# Antibody Fv edits against small ribosomal subunit protein bS16

A helical isoleucine, ringed by the antibody's CDR-H2 side chains, is the landmark of this site on small ribosomal subunit protein bS16. The site also takes in a second, lysine-bearing helix, the loop between the helices, and the target's N-terminus. All structures and binding outcomes here come from computed predictions of the interface, not from measurement.

Target sequence: MVVIRLARGGSKHRPFYNVIVTDSRSRRDGRFIERVGFYNPVANEKQERVRLNADRLNHWIAQGAQVSDSVAKLIKEQKAA

Starting Fv: VH: QVQLVQSGAEVKKPGSSVKVSCKASGGSFSISRLSWVRQAPGQGLEWMGWILPVVSITNYAQKFQGRVIITADESSNTAYMELNSLKSEDTAVYYCAKQLSNGSGEDDDDDGRFAFIWGQGTMVTVSS VL: DIVLTQTPLSLPVSLGDQASISCRSSQSAVDYYGKSLFHWYLQKPGQSPKLLIYKASNRASGVPDRFSGSGSGTDFTLKISRVEAEDLGVYFCSQIDYSLRATFGAGTKLELK

In silico complex, binder last:
Amino acid sequence: MVVIRLARGGSKHRPFYNVIVTDSRSRRDGRFIERVGFYNPVANEKQERVRLNADRLNHWIAQGAQVSDSVAKLIKEQKAA
Amino acid sequence: QVQLVQSGAEVKKPGSSVKVSCKASGGSFSISRLSWVRQAPGQGLEWMGWILPVVSITNYAQKFQGRVIITADESSNTAYMELNSLKSEDTAVYYCAKQLSNGSGEDDDDDGRFAFIWGQGTMVTVSS
Amino acid sequence: DIVLTQTPLSLPVSLGDQASISCRSSQSAVDYYGKSLFHWYLQKPGQSPKLLIYKASNRASGVPDRFSGSGSGTDFTLKISRVEAEDLGVYFCSQIDYSLRATFGAGTKLELK
Repeated sequence: MVVIRLARGGSKHRPFYNVIVTDSRSRRDGRFIERVGFYNPVANEKQERVRLNADRLNHWIAQGAQVSDSVAKLIKEQKAA
Repeated sequence: QVQLVQSGAEVKKPGSSVKVSCKASGGSFSISRLSWVRQAPGQGLEWMGWILPVVSITNYAQKFQGRVIITADESSNTAYMELNSLKSEDTAVYYCAKQLSNGSGEDDDDDGRFAFIWGQGTMVTVSS
Repeated sequence: DIVLTQTPLSLPVSLGDQASISCRSSQSAVDYYGKSLFHWYLQKPGQSPKLLIYKASNRASGVPDRFSGSGSGTDFTLKISRVEAEDLGVYFCSQIDYSLRATFGAGTKLELK
């Protein structure tokens, strides 16, 4: 099953999340299909906090990708902004 | 507790369109897919399509592609299904159904997902 | 495309009988982690379908323990240990594909002899 979720990157003290498309069946080998954005919770004024590639996101959602609660919140925040 | 309340029965002429509403309460509307399923008299269940309201993305069954339009209004927690170019074969009860999602698990397979909780149905009769 | 084959299509019973309904899928309903995309619904006369069993074996809220679901992969079974009058109706199996599209079996009508 294809899911769109956050994958933690960055460091212990400066978390950074990639918004990834992955197949839950292959999750154990660490592979994912595509990065469709990022979320930087510690972004300063000069740094982009959220980026979502709408075209790629919408493509995967149309194919039945599950959207995690965390990614759904980011999508809603982007729509409201 | 999830409840889905649909609009009332309709009688339509061939060639016209129908738009059925489905108001959701008692759960998350925006991040759960909502499906439409129909049942012709005396027949089985036929899935028509889903919408994910938060992004307004749809997936339609091939049979209905080009005739069905599924929309959602997050402000009123209401989904709509419009079926165009009606024929007598479109006479059926039309159900909305929320696909359950356990949400949240960033690295897990969410349980309970995609089982349907059904509205009461809307009878659409297409006759000349 | 997923094809669900329910057997039997009609199941005449006496009250108190055990009933067993089978559903066979053309594609596995269980993913790599064992998560099932397979569900059972009951449609009583004049009513909408109601969720009975989800994820192959979990009873929905309010469903009596005389109902049990089992199976994995492509073969699924619903059992009723002692049929009661309120159990009569049409039972549908359902499977969700990876695009989250639903397929339904043709239904099994549980009816009195």

Binder residues carry H: (heavy chain) or L: (light chain), and target residues have no prefix. Numbering is sequential along each chain.

In the starting design, the first current lead, H:Trp50, H:Leu52, H:Val55 and H:Ile57 surround Ile61. H:Arg33 hydrogen-bonds to the backbone of Ile61 and Ala65, and H:Glu74 forms a salt bridge with Lys79. CDR-H3 reaches Gln66 and Ser68, while the light chain meets Met1, Arg25 and Gly64.

## H:Trp50Phe

H:Trp50Phe is predicted to weaken binding greatly. The CDR-H2 tryptophan rests against Ile61 and Ala62, and with phenylalanine the Fv cannot be placed reliably on the target. The smaller ring may cover too little of the helix or give neighbouring loops less support.

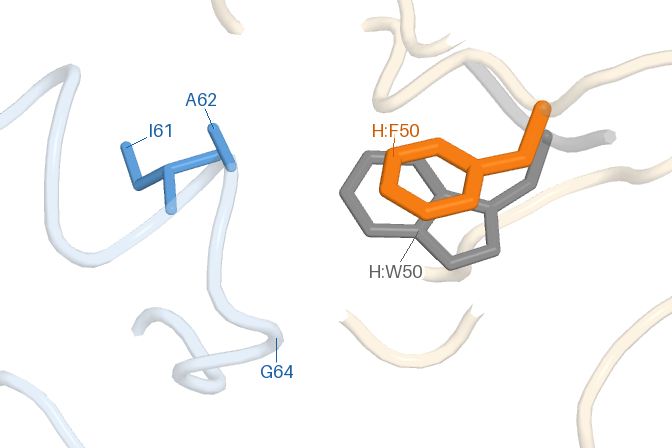
H:Trp50Phe, with the old side chain in gray, the new one in orange, and target Ile61, Ala62 and Gly64 in blue. Only one of the repeated predictions is pictured each time, with dashes for its possible hydrogen bonds; the text follows the consensus of the predictions, so the two can differ.

## L:Ser99Gly

With L:Ser99Gly, predicted binding is stronger, and the mutant becomes the current lead. This CDR-L3 position only grazes Gln63 and Gly64, before and after. Elsewhere, L:Tyr32 gains contact with Val3 and Ser24, while H:Val55 leaves Ile75 and H:Glu106 loses its hydrogen bond to Ser70. Glycine's small size or backbone freedom may let the light chain settle differently.

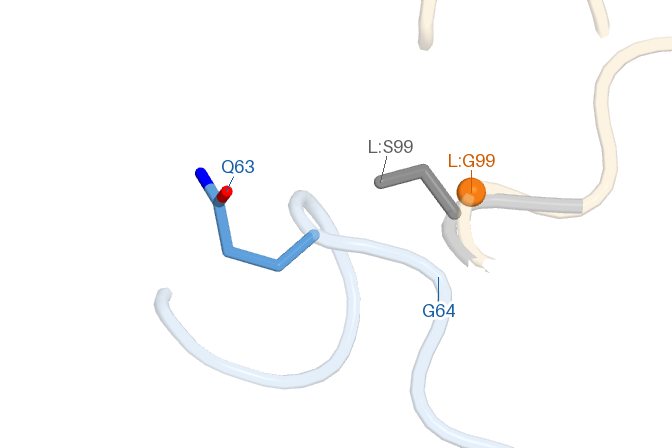
L:Ser99Gly beside target Gln63 and Gly64.

## H:Asn102Leu + H:Gly105Leu + H:Arg113Trp

The combination H:Asn102Leu + H:Gly105Leu + H:Arg113Trp is expected to reduce affinity sharply. The original asparagine and arginine touch the target only lightly, and their replacements find no lasting partner. H:Leu105 does pack against Gln66, Val67 and Ser68, but the pose shifts and CDR-L1 loses contacts with Met1, Val3 and Ser24. Added hydrophobic bulk in CDR-H3 may displace the Fv, though no single edit can be blamed.

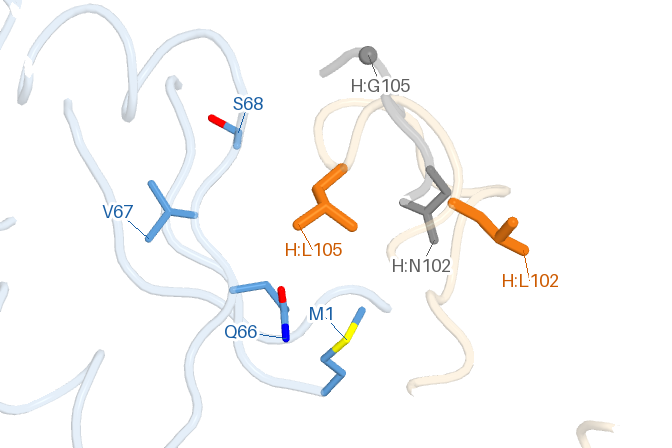
H:Gly105Leu and H:Asn102Leu with target Met1, Gln66, Val67 and Ser68, the old binder superposed on the new pose.

## L:Tyr98Asn

Predicted binding is weaker with L:Tyr98Asn. The CDR-L3 tyrosine lies against Met1, whereas asparagine merely brushes Gln63 and Gly64. Aromatic rings pair well with methionine, so the lost packing may contribute, though the cost could also be particular to asparagine in this loop.

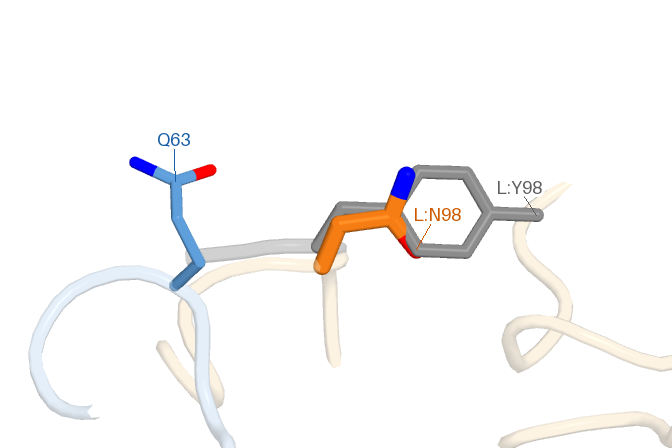
L:Tyr98Asn near target Gln63, the old binder superposed on the new pose.

## H:Ser104Asn + L:Leu37Ile + L:Tyr98Trp

For H:Ser104Asn + L:Leu37Ile + L:Tyr98Trp, predicted binding is greatly reduced. Both light-chain positions lose Met1, with the tryptophan lying on Gln63 instead, and heavy position 104 loses its faint contact with Asp69. The Fv shifts, gaining a hydrogen bond from H:Ser30 to Lys76 but losing packing such as H:Ile57 on Ala62. Disruption around Met1 is a plausible cause, although the edits are not separated.

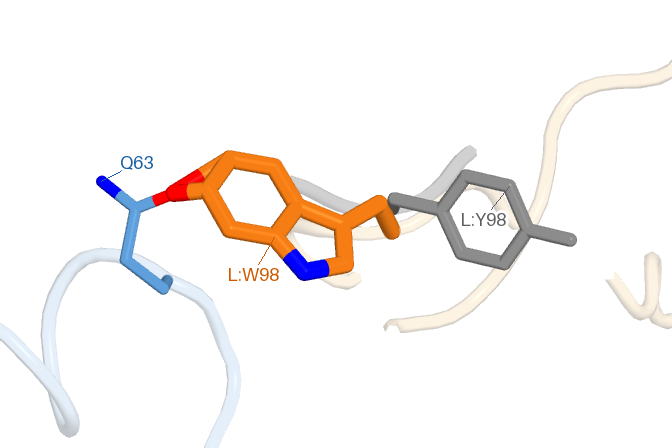
L:Tyr98Trp with target Gln63, the old binder superposed on the new pose.

## H:Ile31Tyr + H:Leu52Ile + L:Leu100Thr

Together, H:Ile31Tyr + H:Leu52Ile + L:Leu100Thr are predicted to weaken binding severely. The original residues rest on Ala72, Ile61 and Gly64, respectively. The mutant has no trustworthy pose, so its contacts cannot show whether the larger ring, the altered branching or the added polarity is responsible.

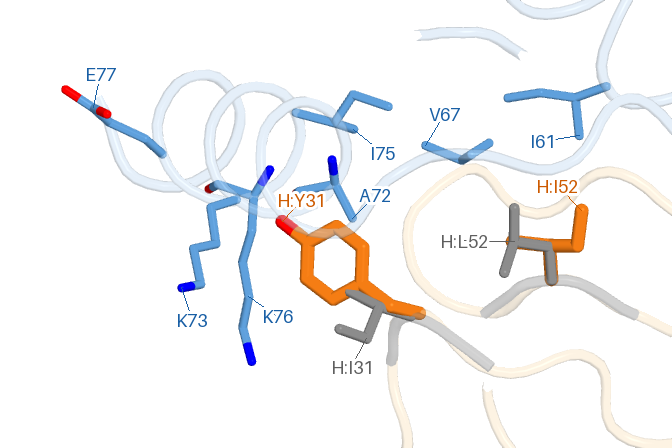
H:Ile31Tyr and H:Leu52Ile, superposed on the earlier design's pose, with target residues including Ile61, Ala72, Ile75 and Lys76.

## L:Gly99Ala

L:Gly99Ala is expected to reduce affinity. The new methyl group presses on Gln63, which glycine only skims, and the pose moves. Despite some new heavy-chain contacts, H:Ile31 leaves Ala72 and L:Tyr32 loses Val3 and Ser24. Since both serine and alanine fare worse than glycine, even a small side chain seems to hinder the fit.

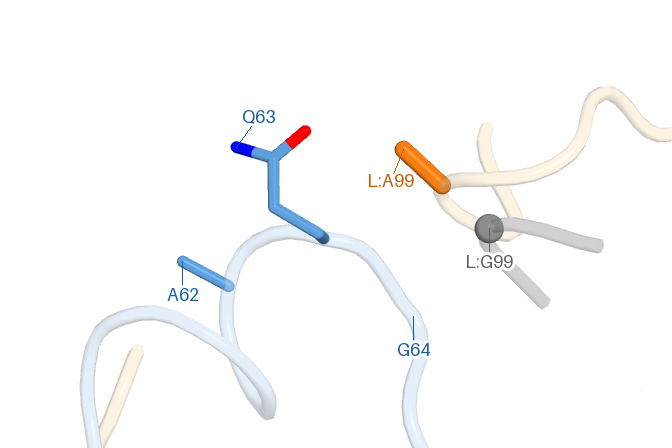
L:Gly99Ala beside target Ala62, Gln63 and Gly64.

## H:Ile57Val + H:Asp109Glu + L:Leu100Ser

Predicted binding is improved by H:Ile57Val + H:Asp109Glu + L:Leu100Ser, and all three pass into the current lead. Valine keeps the packing on Asn58, Ile61 and Ala62, and nearby H:Trp50 gains contact with Ile61. Heavy position 109 has no stable partner either way. L:Ser100 replaces leucine's packing on Gly64 with a hydrogen bond to its backbone. A small hydroxyl suits an exposed glycine backbone, but the gain can only be assigned to the set.

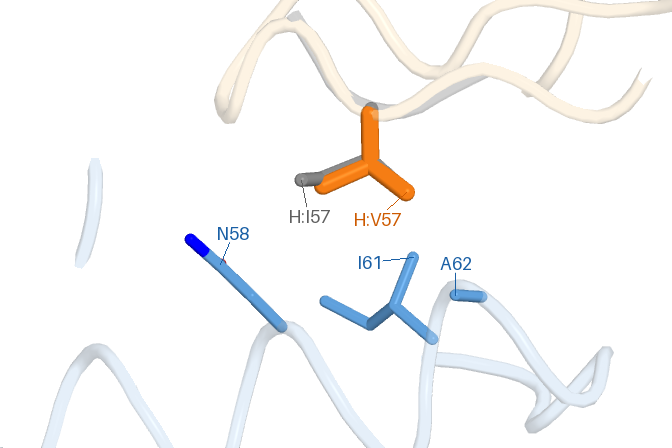
H:Ile57Val with target Asn58, Ile61 and Ala62.

## L:Tyr98Glu

L:Tyr98Glu leaves predicted binding about unchanged and is not kept. Tyrosine's packing on Met1 gives way to glancing contact with Met1, Gln63 and Gly64. The ring therefore appears dispensable in this lead. The contacts do not explain why asparagine, tried in an earlier lead, fares worse.

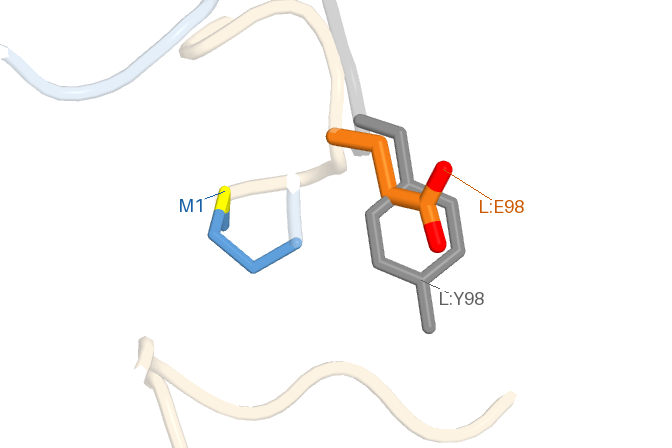
L:Tyr98Glu beside target Met1.

## H:Pro53Arg

With H:Pro53Arg, predicted binding is much weaker. Either residue scarcely reaches Lys79, so direct contacts offer no explanation. Proline may hold CDR-H2 in shape, and arginine may also bring unfavorable positive charge toward the lysine-bearing helix.

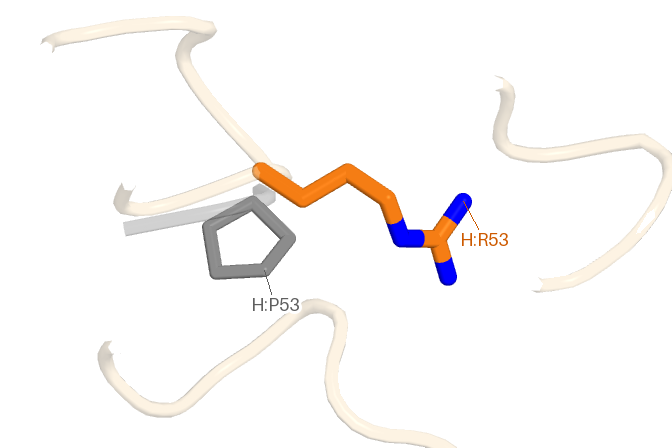
H:Pro53Arg, with no target residue near enough to be drawn.

## L:Asp31Glu

L:Asp31Glu is predicted to strengthen binding and joins the current lead. The CDR-L1 aspartate makes only marginal contact with Met1 and Ser24. With glutamate, the residue's backbone hydrogen-bonds to the backbone of Met1 and to Ser24. Further off, H:Asn102 gains packing on Ser68 and hydrogen bonds to Asp69, while H:Trp50 loses Ala62 and L:Tyr32 loses Arg27. Because the charge is the same and the new local bonds use the main chain, the benefit probably comes from loop positioning.

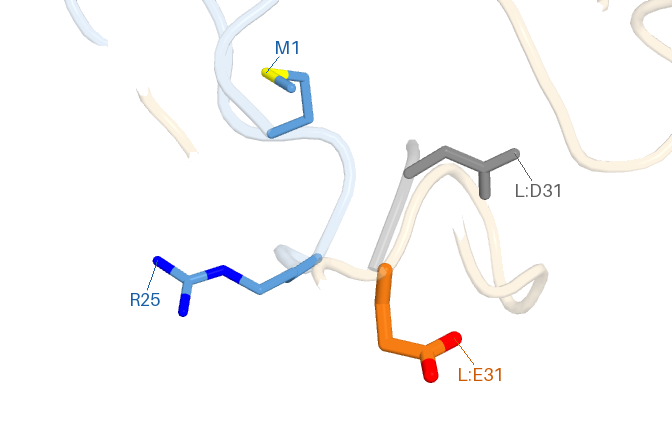
L:Asp31Glu with target Met1 and Arg25.

## L:Tyr98Glu alongside L:Glu31

On this lead, L:Tyr98Glu again leaves predicted binding essentially unchanged, so tyrosine stays. The mutant gives up packing on Met1 and a hydrogen bond to Arg25, and H:Asn102 loses its hold on Asp69. New packing of L:Tyr32 on Gln66 may compensate, or the lost contacts may be worth little.

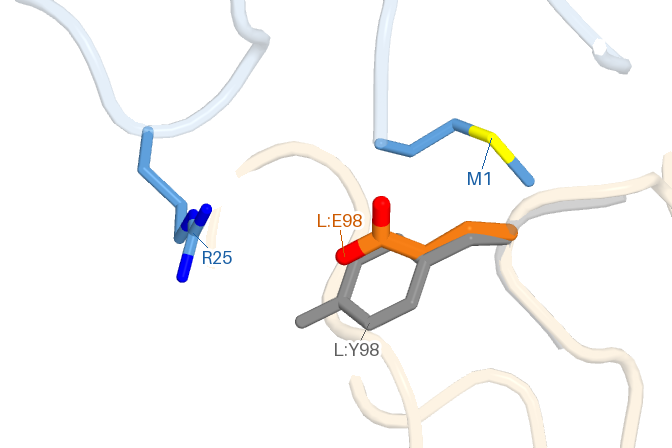
L:Tyr98Glu with target Met1 and Arg25.

## H:Phe114Val

H:Phe114Val is expected to have little effect on affinity and is not adopted. Both side chains lie against Gln66, suggesting that this CDR-H3 contact needs no aromatic ring. Asp69 loses a hydrogen bond from H:Asn102 and gains one from H:Ser101.

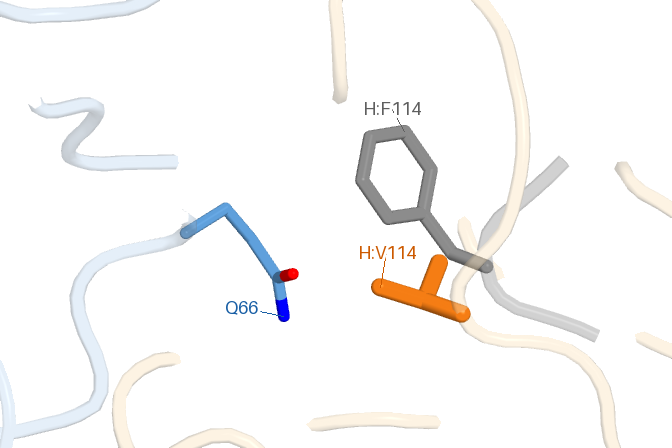
H:Phe114Val beside target Gln66.

## H:Asp108Glu + H:Arg113Pro + L:Tyr98Glu

Predicted binding is about the same with H:Asp108Glu + H:Arg113Pro + L:Tyr98Glu, and the current lead stands. Unlike the unengaged aspartate, H:Glu108 forms a salt bridge with Arg5 and rests on Arg28. Heavy position 113 has no persistent contact before or after, and light position 98 gives up its Met1 packing and Arg25 bond. Gains and losses may cancel, and exposed salt bridges often add little because both charges must shed water.

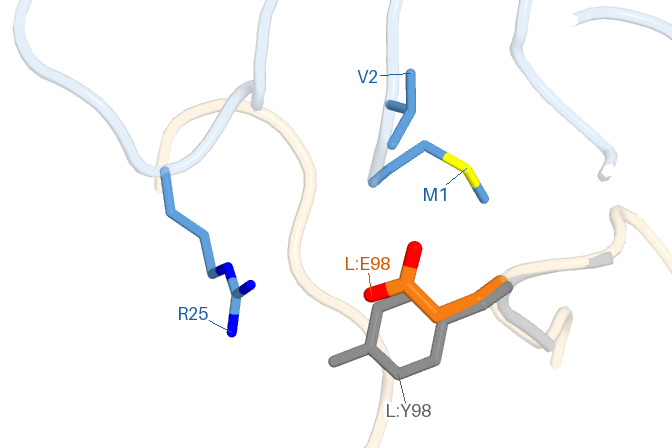
L:Tyr98Glu with target Met1, Val2 and Arg25.

## H:Leu52Val

H:Leu52Val is predicted to weaken binding. Valine still touches Ile61, but H:Trp50 slips from Ile61 to Ala62, and H:Asn102 loses Ser68 packing and a hydrogen bond to Asp69. Leucine's longer reach probably fills the hydrophobic cluster around Ile61 more completely.

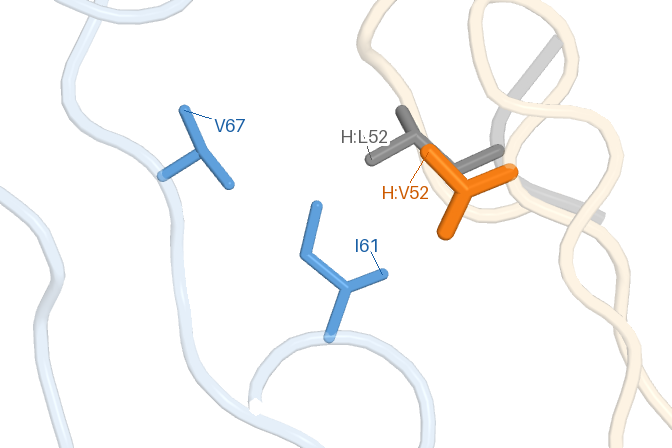
H:Leu52Val with target Ile61 and Val67.

## H:Asp108Glu

With H:Asp108Glu alone, predicted binding is effectively unchanged, and the edit is left out. Neither acid holds on to the target, and the only gain is H:Trp50 on Ala62. The Arg5 salt bridge seen earlier is absent, so it seems to need more than a longer side chain.

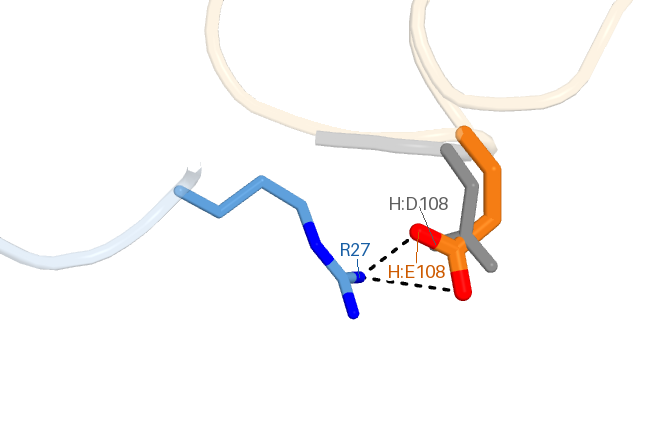
H:Asp108Glu near target Arg27.

## H:Asn102Ser + H:Asp108Glu + L:Tyr98Glu

The mutant H:Asn102Ser + H:Asp108Glu + L:Tyr98Glu has about the same predicted binding as the current lead, which stays. H:Asn102 packs along Val67, Ser68 and Asp69 and hydrogen-bonds to that stretch, whereas serine only grazes Asp69. L:Glu98 again lacks tyrosine's contacts, and H:Glu108 stays unengaged. H:Trp50 gains Ala62 and L:Tyr32 gains Gln66, but the contacts do not fully explain why so much loss is tolerated.

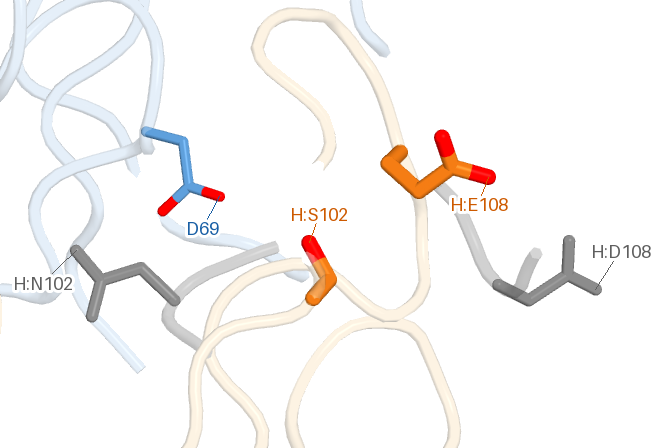
H:Asn102Ser and H:Asp108Glu with target Asp69, the old binder superposed on the new pose.

## L:Tyr32His

L:Tyr32His leaves predicted binding roughly unchanged and is not carried forward. Tyrosine covers Met1 and Val3, while histidine packs against Ser24 and hydrogen-bonds to it. L:Tyr33 also gains a backbone bond with Ser24, and H:Asn102 loosens its grip on Ser68 and Asp69. The exchange of hydrophobic for polar contact appears about even.

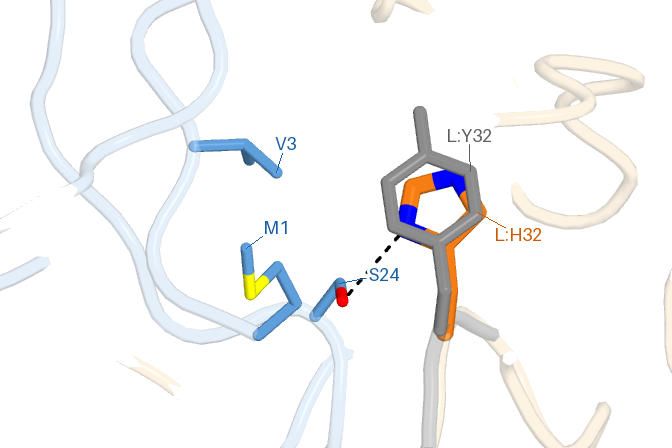
L:Tyr32His with target Met1, Val3 and Ser24.

## The final design

The best design carries H:Ile57Val + H:Asp109Glu + L:Asp31Glu + L:Ser99Gly + L:Leu100Ser. Its predicted binding is much stronger than that of the starting Fv, and its interface is modelled with confidence.

Final Fv: VH: QVQLVQSGAEVKKPGSSVKVSCKASGGSFSISRLSWVRQAPGQGLEWMGWILPVVSVTNYAQKFQGRVIITADESSNTAYMELNSLKSEDTAVYYCAKQLSNGSGEDDEDDGRFAFIWGQGTMVTVSS VL: DIVLTQTPLSLPVSLGDQASISCRSSQSAVEYYGKSLFHWYLQKPGQSPKLLIYKASNRASGVPDRFSGSGSGTDFTLKISRVEAEDLGVYFCSQIDYGSRATFGAGTKLELK

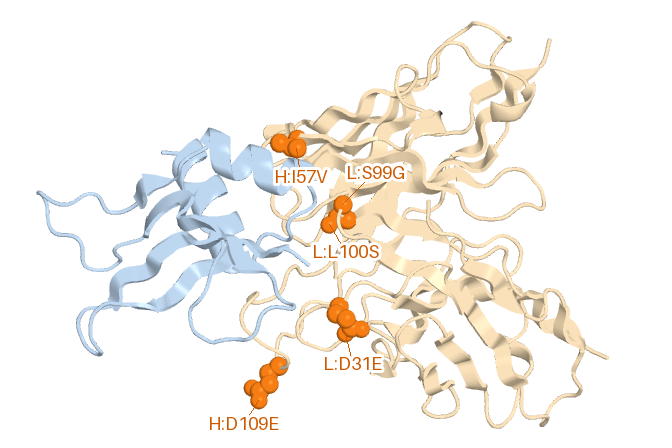
The whole final complex, with the target in pale blue, the binder in pale orange, and side chains that differ from the start as orange spheres.

## What bS16 wants from a binder

The predictions favor a close hydrophobic fit around Ile61, built from the large ring of H:Trp50, leucine at H:52 and valines at H:55 and H:57, with H:Pro53 retained. On the second helix, H:Ile31 and H:Val54 supply aliphatic packing. H:Arg33 bonds to the target backbone and H:Glu74 pairs with Lys79, though no mutant tests either.

At the Gln63–Gly64 turn, the favored residues are small: glycine at L:99 and, as part of a combined edit, a hydrogen-bonding serine at L:100. Near Met1 and Ser24, glutamate is preferred to aspartate at L:31. Other positions allow more latitude, since histidine at L:32, glutamate at L:98 or H:108, valine at H:114 and, in combination, serine at H:102 leave predicted binding about level.

The predictions argue against shrinking H:Trp50 or H:Leu52, placing arginine at H:53 or asparagine at L:98, and adding a side chain at L:99. They also disfavor the combinations that bring bulky hydrophobic residues into CDR-H3 or CDR-L3, where new local packing comes with a shifted pose and lost contacts at the target's N-terminus.